Client: The target is a DUF3253 domain-containing protein from leotiomyceta fungi, possibly just one domain of it. Where does the nanobody sit?

Consultant: Across a helical surface and the loops beside it. Every structure and outcome here is predicted, and none is measured.

Client: The target sequence is: MEEPRDILYSHLSNLLNTREYPKTICPSEVARALSRSDLDLLHAESWRDTMPSIRELVWAMRDAGEVEILQKGEVLENDVGLEQIKGPIRARKTQP

The starting nanobody is: EVQLVESGGGLVQAGGSLRLSCAASGSTSNIYVMGWYRQAPGKQRVVVASITDEGKLNYSNSVKGRFTISRDNAKNTVYLQMNSLKPEDTAVYYCWLNTYSVRSYWGQGTQVTVSS

Co-folded model of the target and the binder:
């Protein structure tokens, strides 16, 4: 069996695909949607433990051109890295 | 485990061209995206170009129209064709790969120097 897509990627992708542009998601929506069995497979005690991985995935998707990241209503430039940002972020799928 | 091997860097005159290559080996079945970052002296590492396993391309604004990323799936190799090079493109170029299980792998970097 080929390695399946990760639990986090699947949840994040599904939420992004169902949220109508230009609406955004918060990364915590992904974390809070995880079931107890999802958390067990991820070796997480609570949904909060998954937040660093979800943020990292959002940044990877931004660098892949699949999402844009917003802070305080403004889209962050491609050269802004994860380690430079403090505070809440939002994400949405990019438009073709 | 994934290993990345970069090649193709060097010294080139402004206006010239270079082609970077990056071969991925090891556990390569779970790759989400491969791409290139660069780091100029005293600057932070920034994305240059990327290509997903489904073929979606992304370029930074500074290289659009000059650089082309491509991938050979049979060889698990990504290429960066760099045309119309400028001194501002001088940097260490890093191959990068991220997996669907949110694992990042980086190459050792290859120096590109563009002389005026």
């Amino acid at each position: 069996m080929e390695e399946p897509r990760d639990i986090l990627y699947s949840h994040l992708s599904n939420l992004l695909n169902t949220r109508e542009y230009p609406k955004t998601i918060c990364p915590s929506e992904v974390a809070r949607a995880l079931s107890r069995s999802d958390l067990d497979l991820l070796h997480a005690e609570s949904w909060r433990d998954t937040m660093p991985s979800i943020r990292e995935l959002v940044w990877a998707m931004r660098d892949a051109g699949e999402v844009e990241i917003l802070q305080k209503g403004e889209v962050l430039e491609n050269d802004v890295g994860l380690e430079q940002i403090k505070g809440p972020i939002r994400a949405r799928k990019t438009q073709p | 485990e994934v290993q990345l091997v970069e090649s193709g860097g060097g010294l080139v005159q402004a206006g010239g061209s270079l082609r970077l290559s990056c071969a991925a080996s090891g556990s390569t079945s779970n790759i989400y995206v491969m791409g290139w970052y660069r780091q100029a002296p005293g600057k932070q590492r920034v994305v240059v170009a990327s290509i997903t396993d489904e073929g979606k391309l992304n370029y930074s604004n500074s290289v659009k129209g000059r650089f082309t990323i491509s991938r050979d799936n049979a060889k698990n190799t990504v290429y960066l064709q760099m045309n119309s090079l400028k001194p501002e493109d001088t940097a260490v170029y890093y191959c990068w790969l991220n997996t669907y299980s949110v694992r990042s792998y980086w190459g050792q970097g290859t120096q590109v120097t563009v002389s005026s």

Consultant: Numbering runs sequentially along each chain, without an antibody scheme. The binder's CDR1 and CDR3 lie over the target's Tyr9 and the helix around Ala60, while CDR2 and the framework meet the stretch from target Asp63 to Glu66.

Client: What does T52Y do? The binder's Thr52, in CDR2, only grazes target Ala64.

Consultant: It is predicted to weaken binding greatly, so the starting design remains the running best. The mutant has no reliable placement on the target. Possibly the ring is too large for that space.

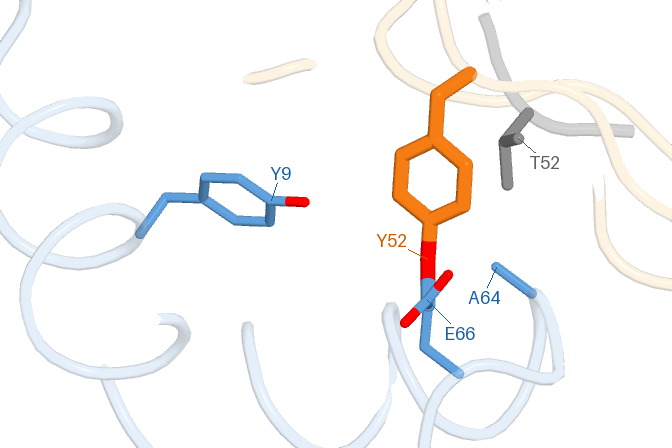
T52Y near target Tyr9, Ala64 and Glu66, with the old side chain gray, the new one orange and target residues blue. Each close-up shows one of several predicted models, with close polar atoms joined by dashes; the text follows the consensus of the predictions, so the two can differ.

Client: And Y32R+V102K? Tyr32 in CDR1 touches target Tyr9, Ala60 and Met61 and hydrogen-bonds to Glu66. Val102 in CDR3 touches target Glu56 and Leu57.

Consultant: Predicted affinity falls sharply, and no dependable pose emerges. Both replacements bring charge to partly hydrophobic surfaces, which may be costly, but their effects can't be separated.

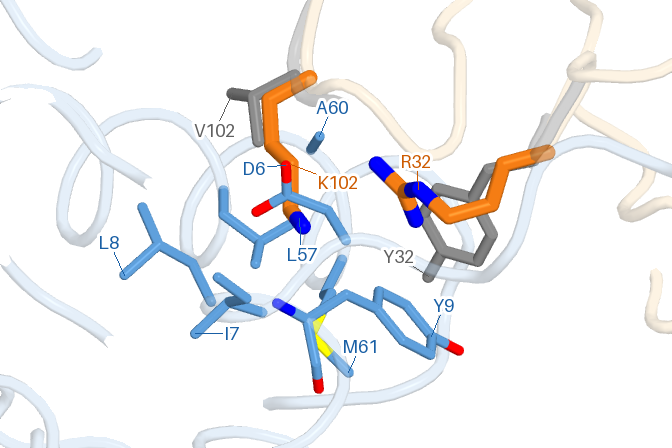
Y32R+V102K laid onto the earlier design's pose, near target Tyr9, Leu57, Ala60 and Met61.

Client: What about T28I+S101N? Neither Thr28 in CDR1 nor Ser101 in CDR3 has a steady target contact.

Consultant: The pair is expected to help, and this mutant becomes the running best. Asn101 reaches target Arg5, which the binder's Tyr100 lets go, while Ile28 still makes no lasting contact. The new polar contact may contribute, but neither replacement can take the credit alone.

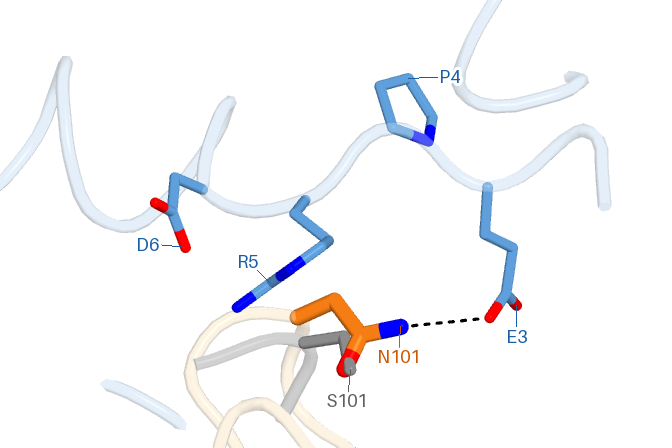
S101N beside target Glu3, Pro4, Arg5 and Asp6.

Client: How does S50T fare? Ser50 in CDR2 hydrogen-bonds to the backbone of target Asp63.

Consultant: It is predicted to stabilize the complex and is carried forward. Thr50 keeps the bond and also rests against Asp63. Its extra methyl group may make for a closer fit without sacrificing the hydroxyl.

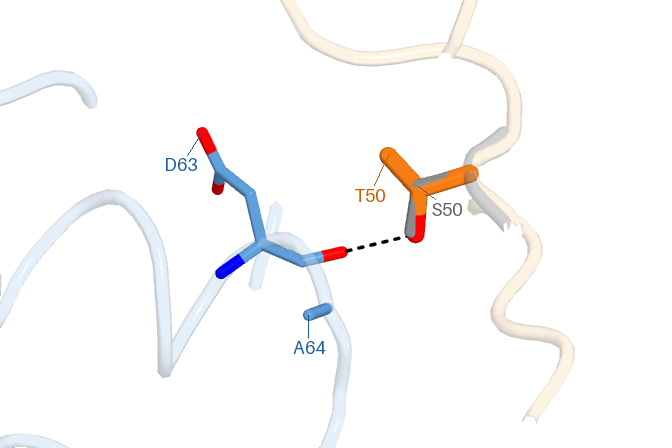
S50T beside target Asp63 and Ala64.

Client: And N98F? Asn98 in CDR3 lies against target Ala60.

Consultant: This mutant is expected to be a much stronger binder and is the new running best. Phe98 covers target Leu57 as well as Ala60, though the binder's Val102 loses Glu56. A nonpolar ring probably buries that hydrophobic stretch of helix better than a small polar amide does.

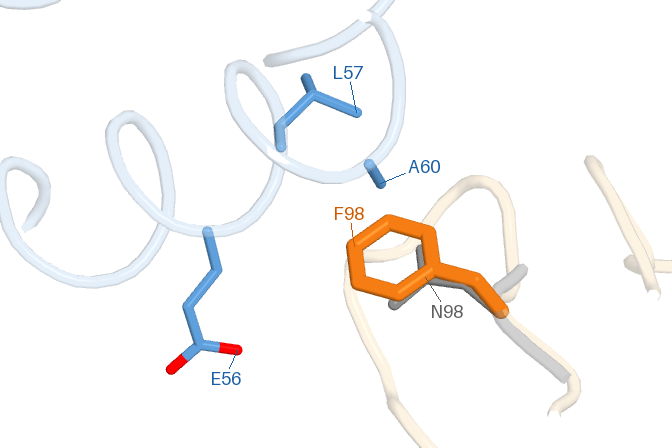
N98F beside target Glu56, Leu57 and Ala60.

Client: What about Y32H+N58G? Tyr32 now touches target Tyr9 and Met61 and bonds to Glu66. Asn58 in CDR2 bonds to the backbone of target Asp63 and touches Ala64 and Gly65.

Consultant: Together they are expected to hurt badly, and the binder's position becomes uncertain. Histidine is smaller than tyrosine and glycine has no side chain, so either could remove needed support.

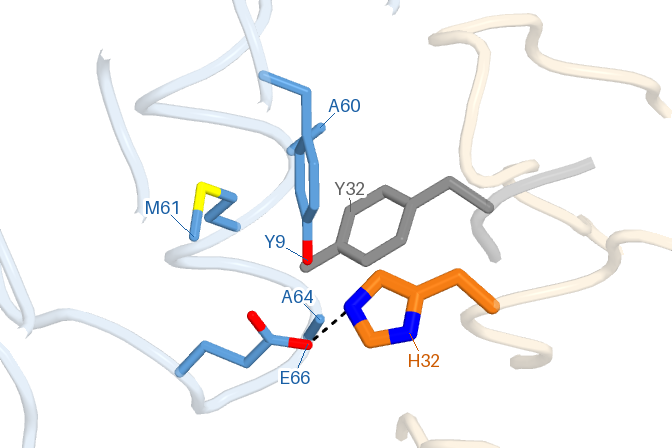
Y32H near target Tyr9, Ala60, Met61, Ala64 and Glu66.

Client: What happens with K56R? Lys56 in CDR2 lies along target Gly65 and Glu66.

Consultant: Predicted affinity holds about level, so the lysine stays. Arg56 keeps Glu66 but leaves Gly65. One long, positive side chain seems to serve as well as the other beside that acid.

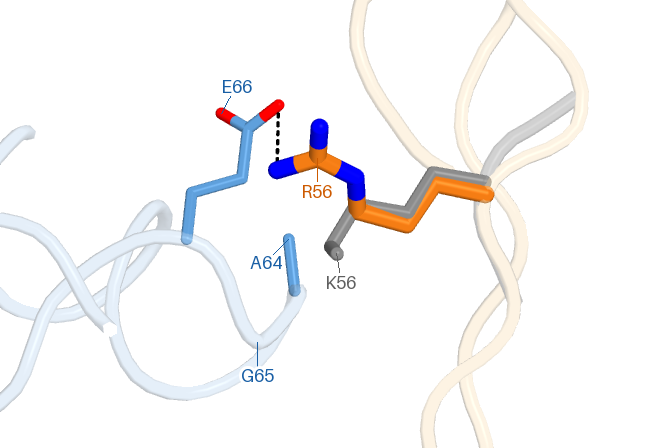
K56R beside target Ala64, Gly65 and Glu66.

Client: And Y32H+T50S? Tyr32 spans target Tyr9, Met61 and Glu66, and Thr50 bonds to the target's Asp63 backbone.

Consultant: The combination is predicted to destabilize the complex severely. His32 and Ser50 both keep their hydrogen bonds, but His32 misses target Tyr9 and Met61. The binder's Lys56 also loses its contacts, and its Gln44 loses a bond to target Gln84. Reduced hydrophobic coverage is a plausible cause, though this pair doesn't isolate it.

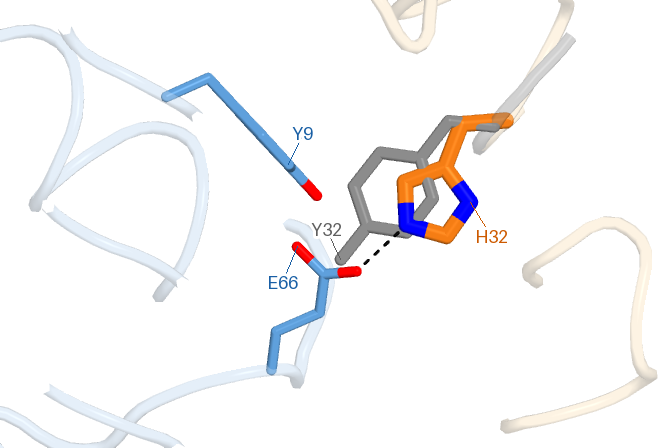
Y32H near target Tyr9 and Glu66, with the old binder laid onto the new pose.

Client: How about F98W+Y100V, both in CDR3? Phe98 covers target Leu57 and Ala60, and Tyr100 touches target Asp6 and Tyr9.

Consultant: That is expected to be a far weaker binder. Trp98 keeps the same partners, but Val100 only brushes target Arg5 and Asp6, and the binder's Tyr32 loses Met61. Valine may be too short to reach Tyr9, tryptophan may crowd its neighbors, or both.

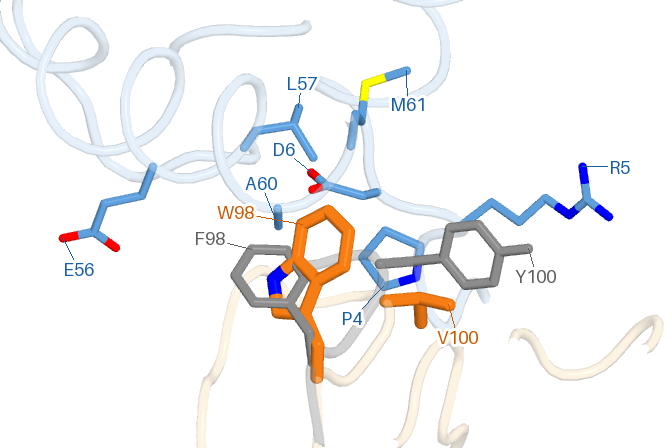
F98W+Y100V near target Arg5, Asp6, Leu57, Ala60 and Met61.

Client: What does Y32G do, given Tyr32's contacts with target Tyr9, Met61 and Glu66?

Consultant: Predicted affinity drops steeply. Gly32 has no steady hold on the target. The binder's Tyr100 picks up Met61 and its Ser104 bonds to Glu56, apparently without compensating. This single replacement suggests that tyrosine is an anchor here, with a ring for the hydrophobic surface and a hydroxyl for the acid.

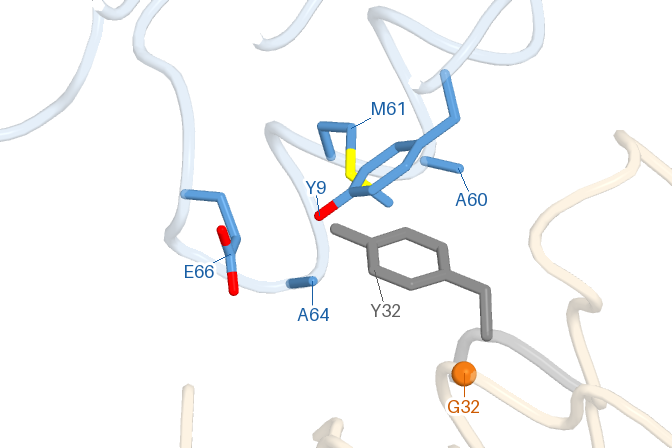
Y32G near target Tyr9, Ala60, Met61, Ala64 and Glu66.

Client: And T50S alone, where Thr50 bonds to the backbone of target Asp63?

Consultant: Predicted binding barely moves, and threonine stays. Ser50 keeps the bond, and the binder's Trp96 gains contact with Asp63. The methyl's earlier benefit therefore seems to depend on context. This also points to histidine as the main liability in Y32H+T50S.

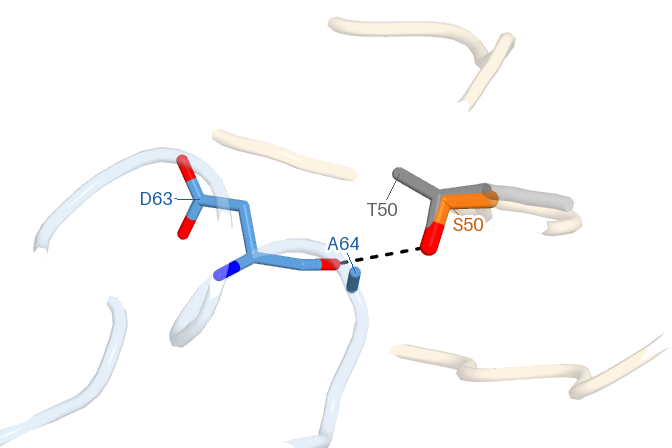
T50S beside target Asp63 and Ala64.

Client: What about D53S+S104P? Asp53 in CDR2 and Ser104 in CDR3 both lack steady target contacts.

Consultant: They are expected neither to help nor to hurt, and aren't kept. Ser53 stays clear, Pro104 skims target Glu56, and the binder's Val102 gains target Leu8. Both positions are probably too peripheral to matter much.

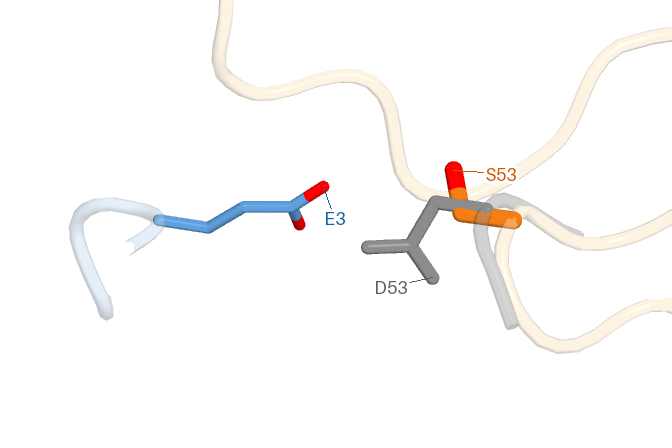
D53S with target Glu3.

Client: And F98R, replacing the ring that covers target Leu57 and Ala60?

Consultant: It is predicted to weaken binding substantially. Arg98 touches only Ala60, and the binder's Val102 loses Leu57 too. Like the original asparagine, arginine is polar and leaves that leucine uncovered, supporting the idea that this spot favors a hydrophobic partner.

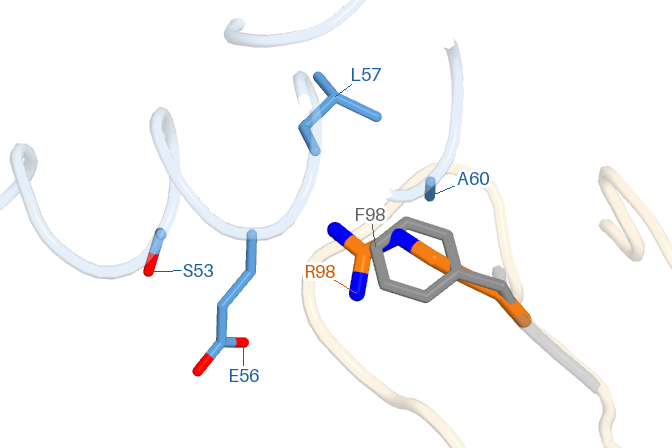
F98R near target Ser53, Glu56, Leu57 and Ala60.

Client: How does N58S fare? Asn58 bonds to the target's Asp63 backbone and touches Ala64 and Gly65.

Consultant: Predicted affinity is essentially unchanged, so asparagine remains. Ser58 retains only the Ala64 contact. The lost hydrogen bond seems dispensable, perhaps because other binder residues still hold Asp63.

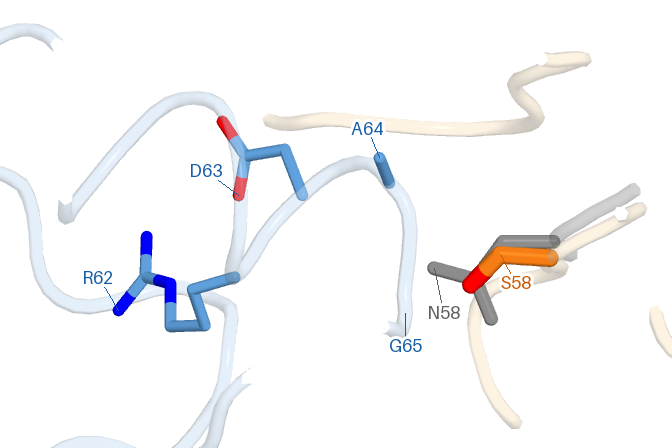
N58S beside target Arg62, Asp63, Ala64 and Gly65.

Client: What about F98W+Y100T? Phe98 sits on target Leu57 and Ala60, and Tyr100 on target Asp6 and Tyr9.

Consultant: Expect a much weaker binder. Trp98 again keeps its partners, while Thr100 scarcely reaches Asp6, and the binder's Tyr32 loses both Tyr9 and Met61. Disturbing that anchor may explain the loss. Both Trp98 mutants also shorten position 100, so the blame remains unassigned.

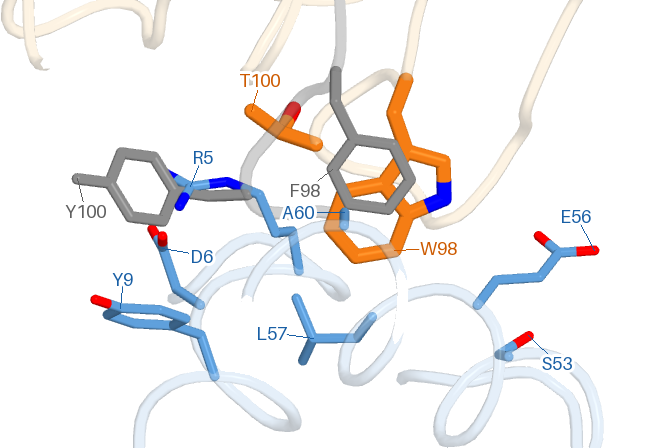
F98W+Y100T near target Arg5, Asp6, Tyr9, Leu57 and Ala60.

Client: And T50K+K56R? Thr50 bonds to the target's Asp63 backbone, and Lys56 lies along target Gly65 and Glu66.

Consultant: The pair is predicted to destabilize the complex markedly. Lys50 forms a salt bridge with target Asp63 but approaches the like-charged Arg62, and Arg56 bonds to the Asp63 backbone. The pose shifts, and the binder's Tyr37 and Gln44 lose their bonds to target Asp63 and Gln84. Since K56R alone is neutral, the long, charged Lys50 is the likelier cause.

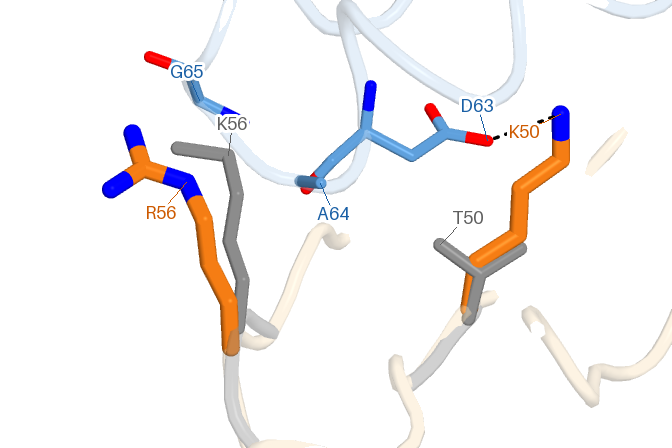
T50K+K56R near target Asp63, Ala64 and Gly65, with the old binder laid onto the new pose.

Client: What does Y100M do? Tyr100 touches target Asp6 and Tyr9.

Consultant: It leaves predicted binding much as it is and isn't carried forward. Met100 reaches both residues, which suggests that a long side chain can stand in for the ring.

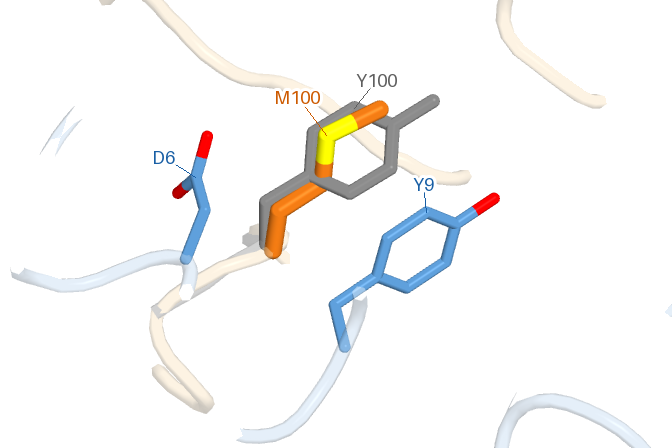
Y100M beside target Asp6 and Tyr9.

Client: And R103M? Arg103 in CDR3 has no lasting target contact.

Consultant: No real change in affinity is predicted, so the running best stands. Met103 makes no steady contact either, which probably explains why removing the charge matters so little.

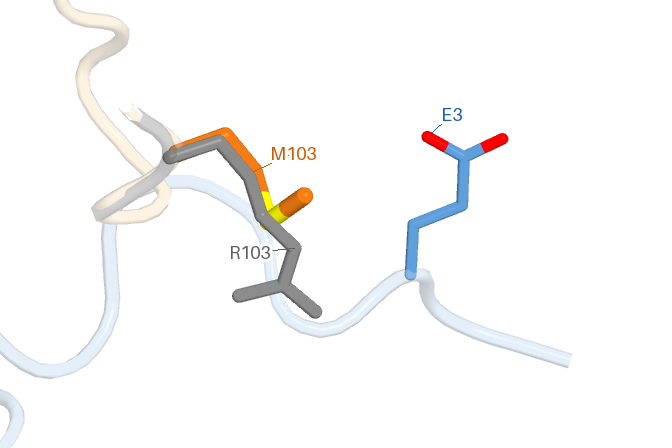
R103M with target Glu3.

Client: What about Y100H, with Tyr100 against target Asp6 and Tyr9?

Consultant: The mutant is expected to bind about equally well, and tyrosine stays. His100 keeps Tyr9 but loses Asp6, which now bonds to the binder's Asn30. Reaching Tyr9 may be what counts, since tyrosine, methionine and histidine all manage it.

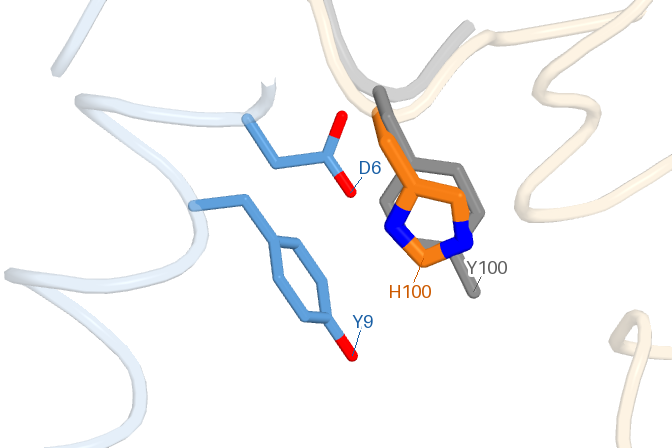
Y100H beside target Asp6 and Tyr9.

Client: Which design is best overall?

Consultant: The one carrying T28I+S50T+N98F+S101N. It is predicted to bind far more strongly than the start, with a confidently modelled interface.

Its sequence is: EVQLVESGGGLVQAGGSLRLSCAASGSISNIYVMGWYRQAPGKQRVVVATITDEGKLNYSNSVKGRFTISRDNAKNTVYLQMNSLKPEDTAVYYCWLFTYNVRSYWGQGTQVTVSS

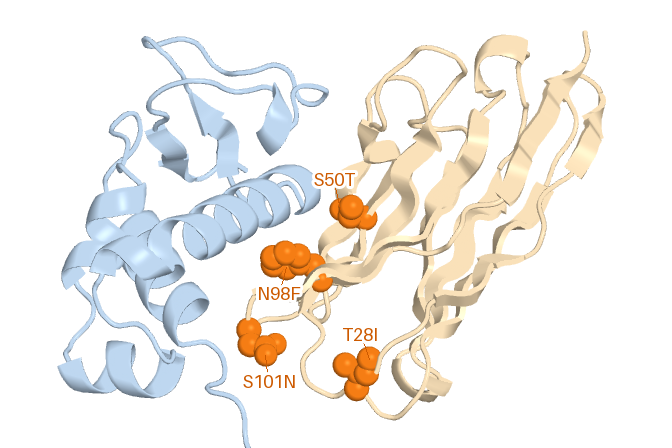
The whole final complex, with the target pale blue, the binder pale orange and side chains that differ from the start as orange spheres.

Client: So what does this target want from a binder?

Consultant: The predictions favor tyrosine at binder position 32, spanning target Tyr9, Met61 and Glu66, and phenylalanine at 98, covering target Leu57 and Ala60. Position 50 suits a small hydroxyl side chain that bonds to the target's Asp63 backbone, and position 100 seems to need enough length to reach target Tyr9. The binder's Tyr37, Gln44, Trp96 and Val102 also support the modelled interface, while 56, 58 and 103 tolerate the replacements tried.

The predictions argue against shrinking Tyr32, putting a polar or charged residue at 98, or placing tyrosine at 52. They also disfavor tryptophan at 98 combined with a short residue at 100, and probably lysine at 50, even with its salt bridge.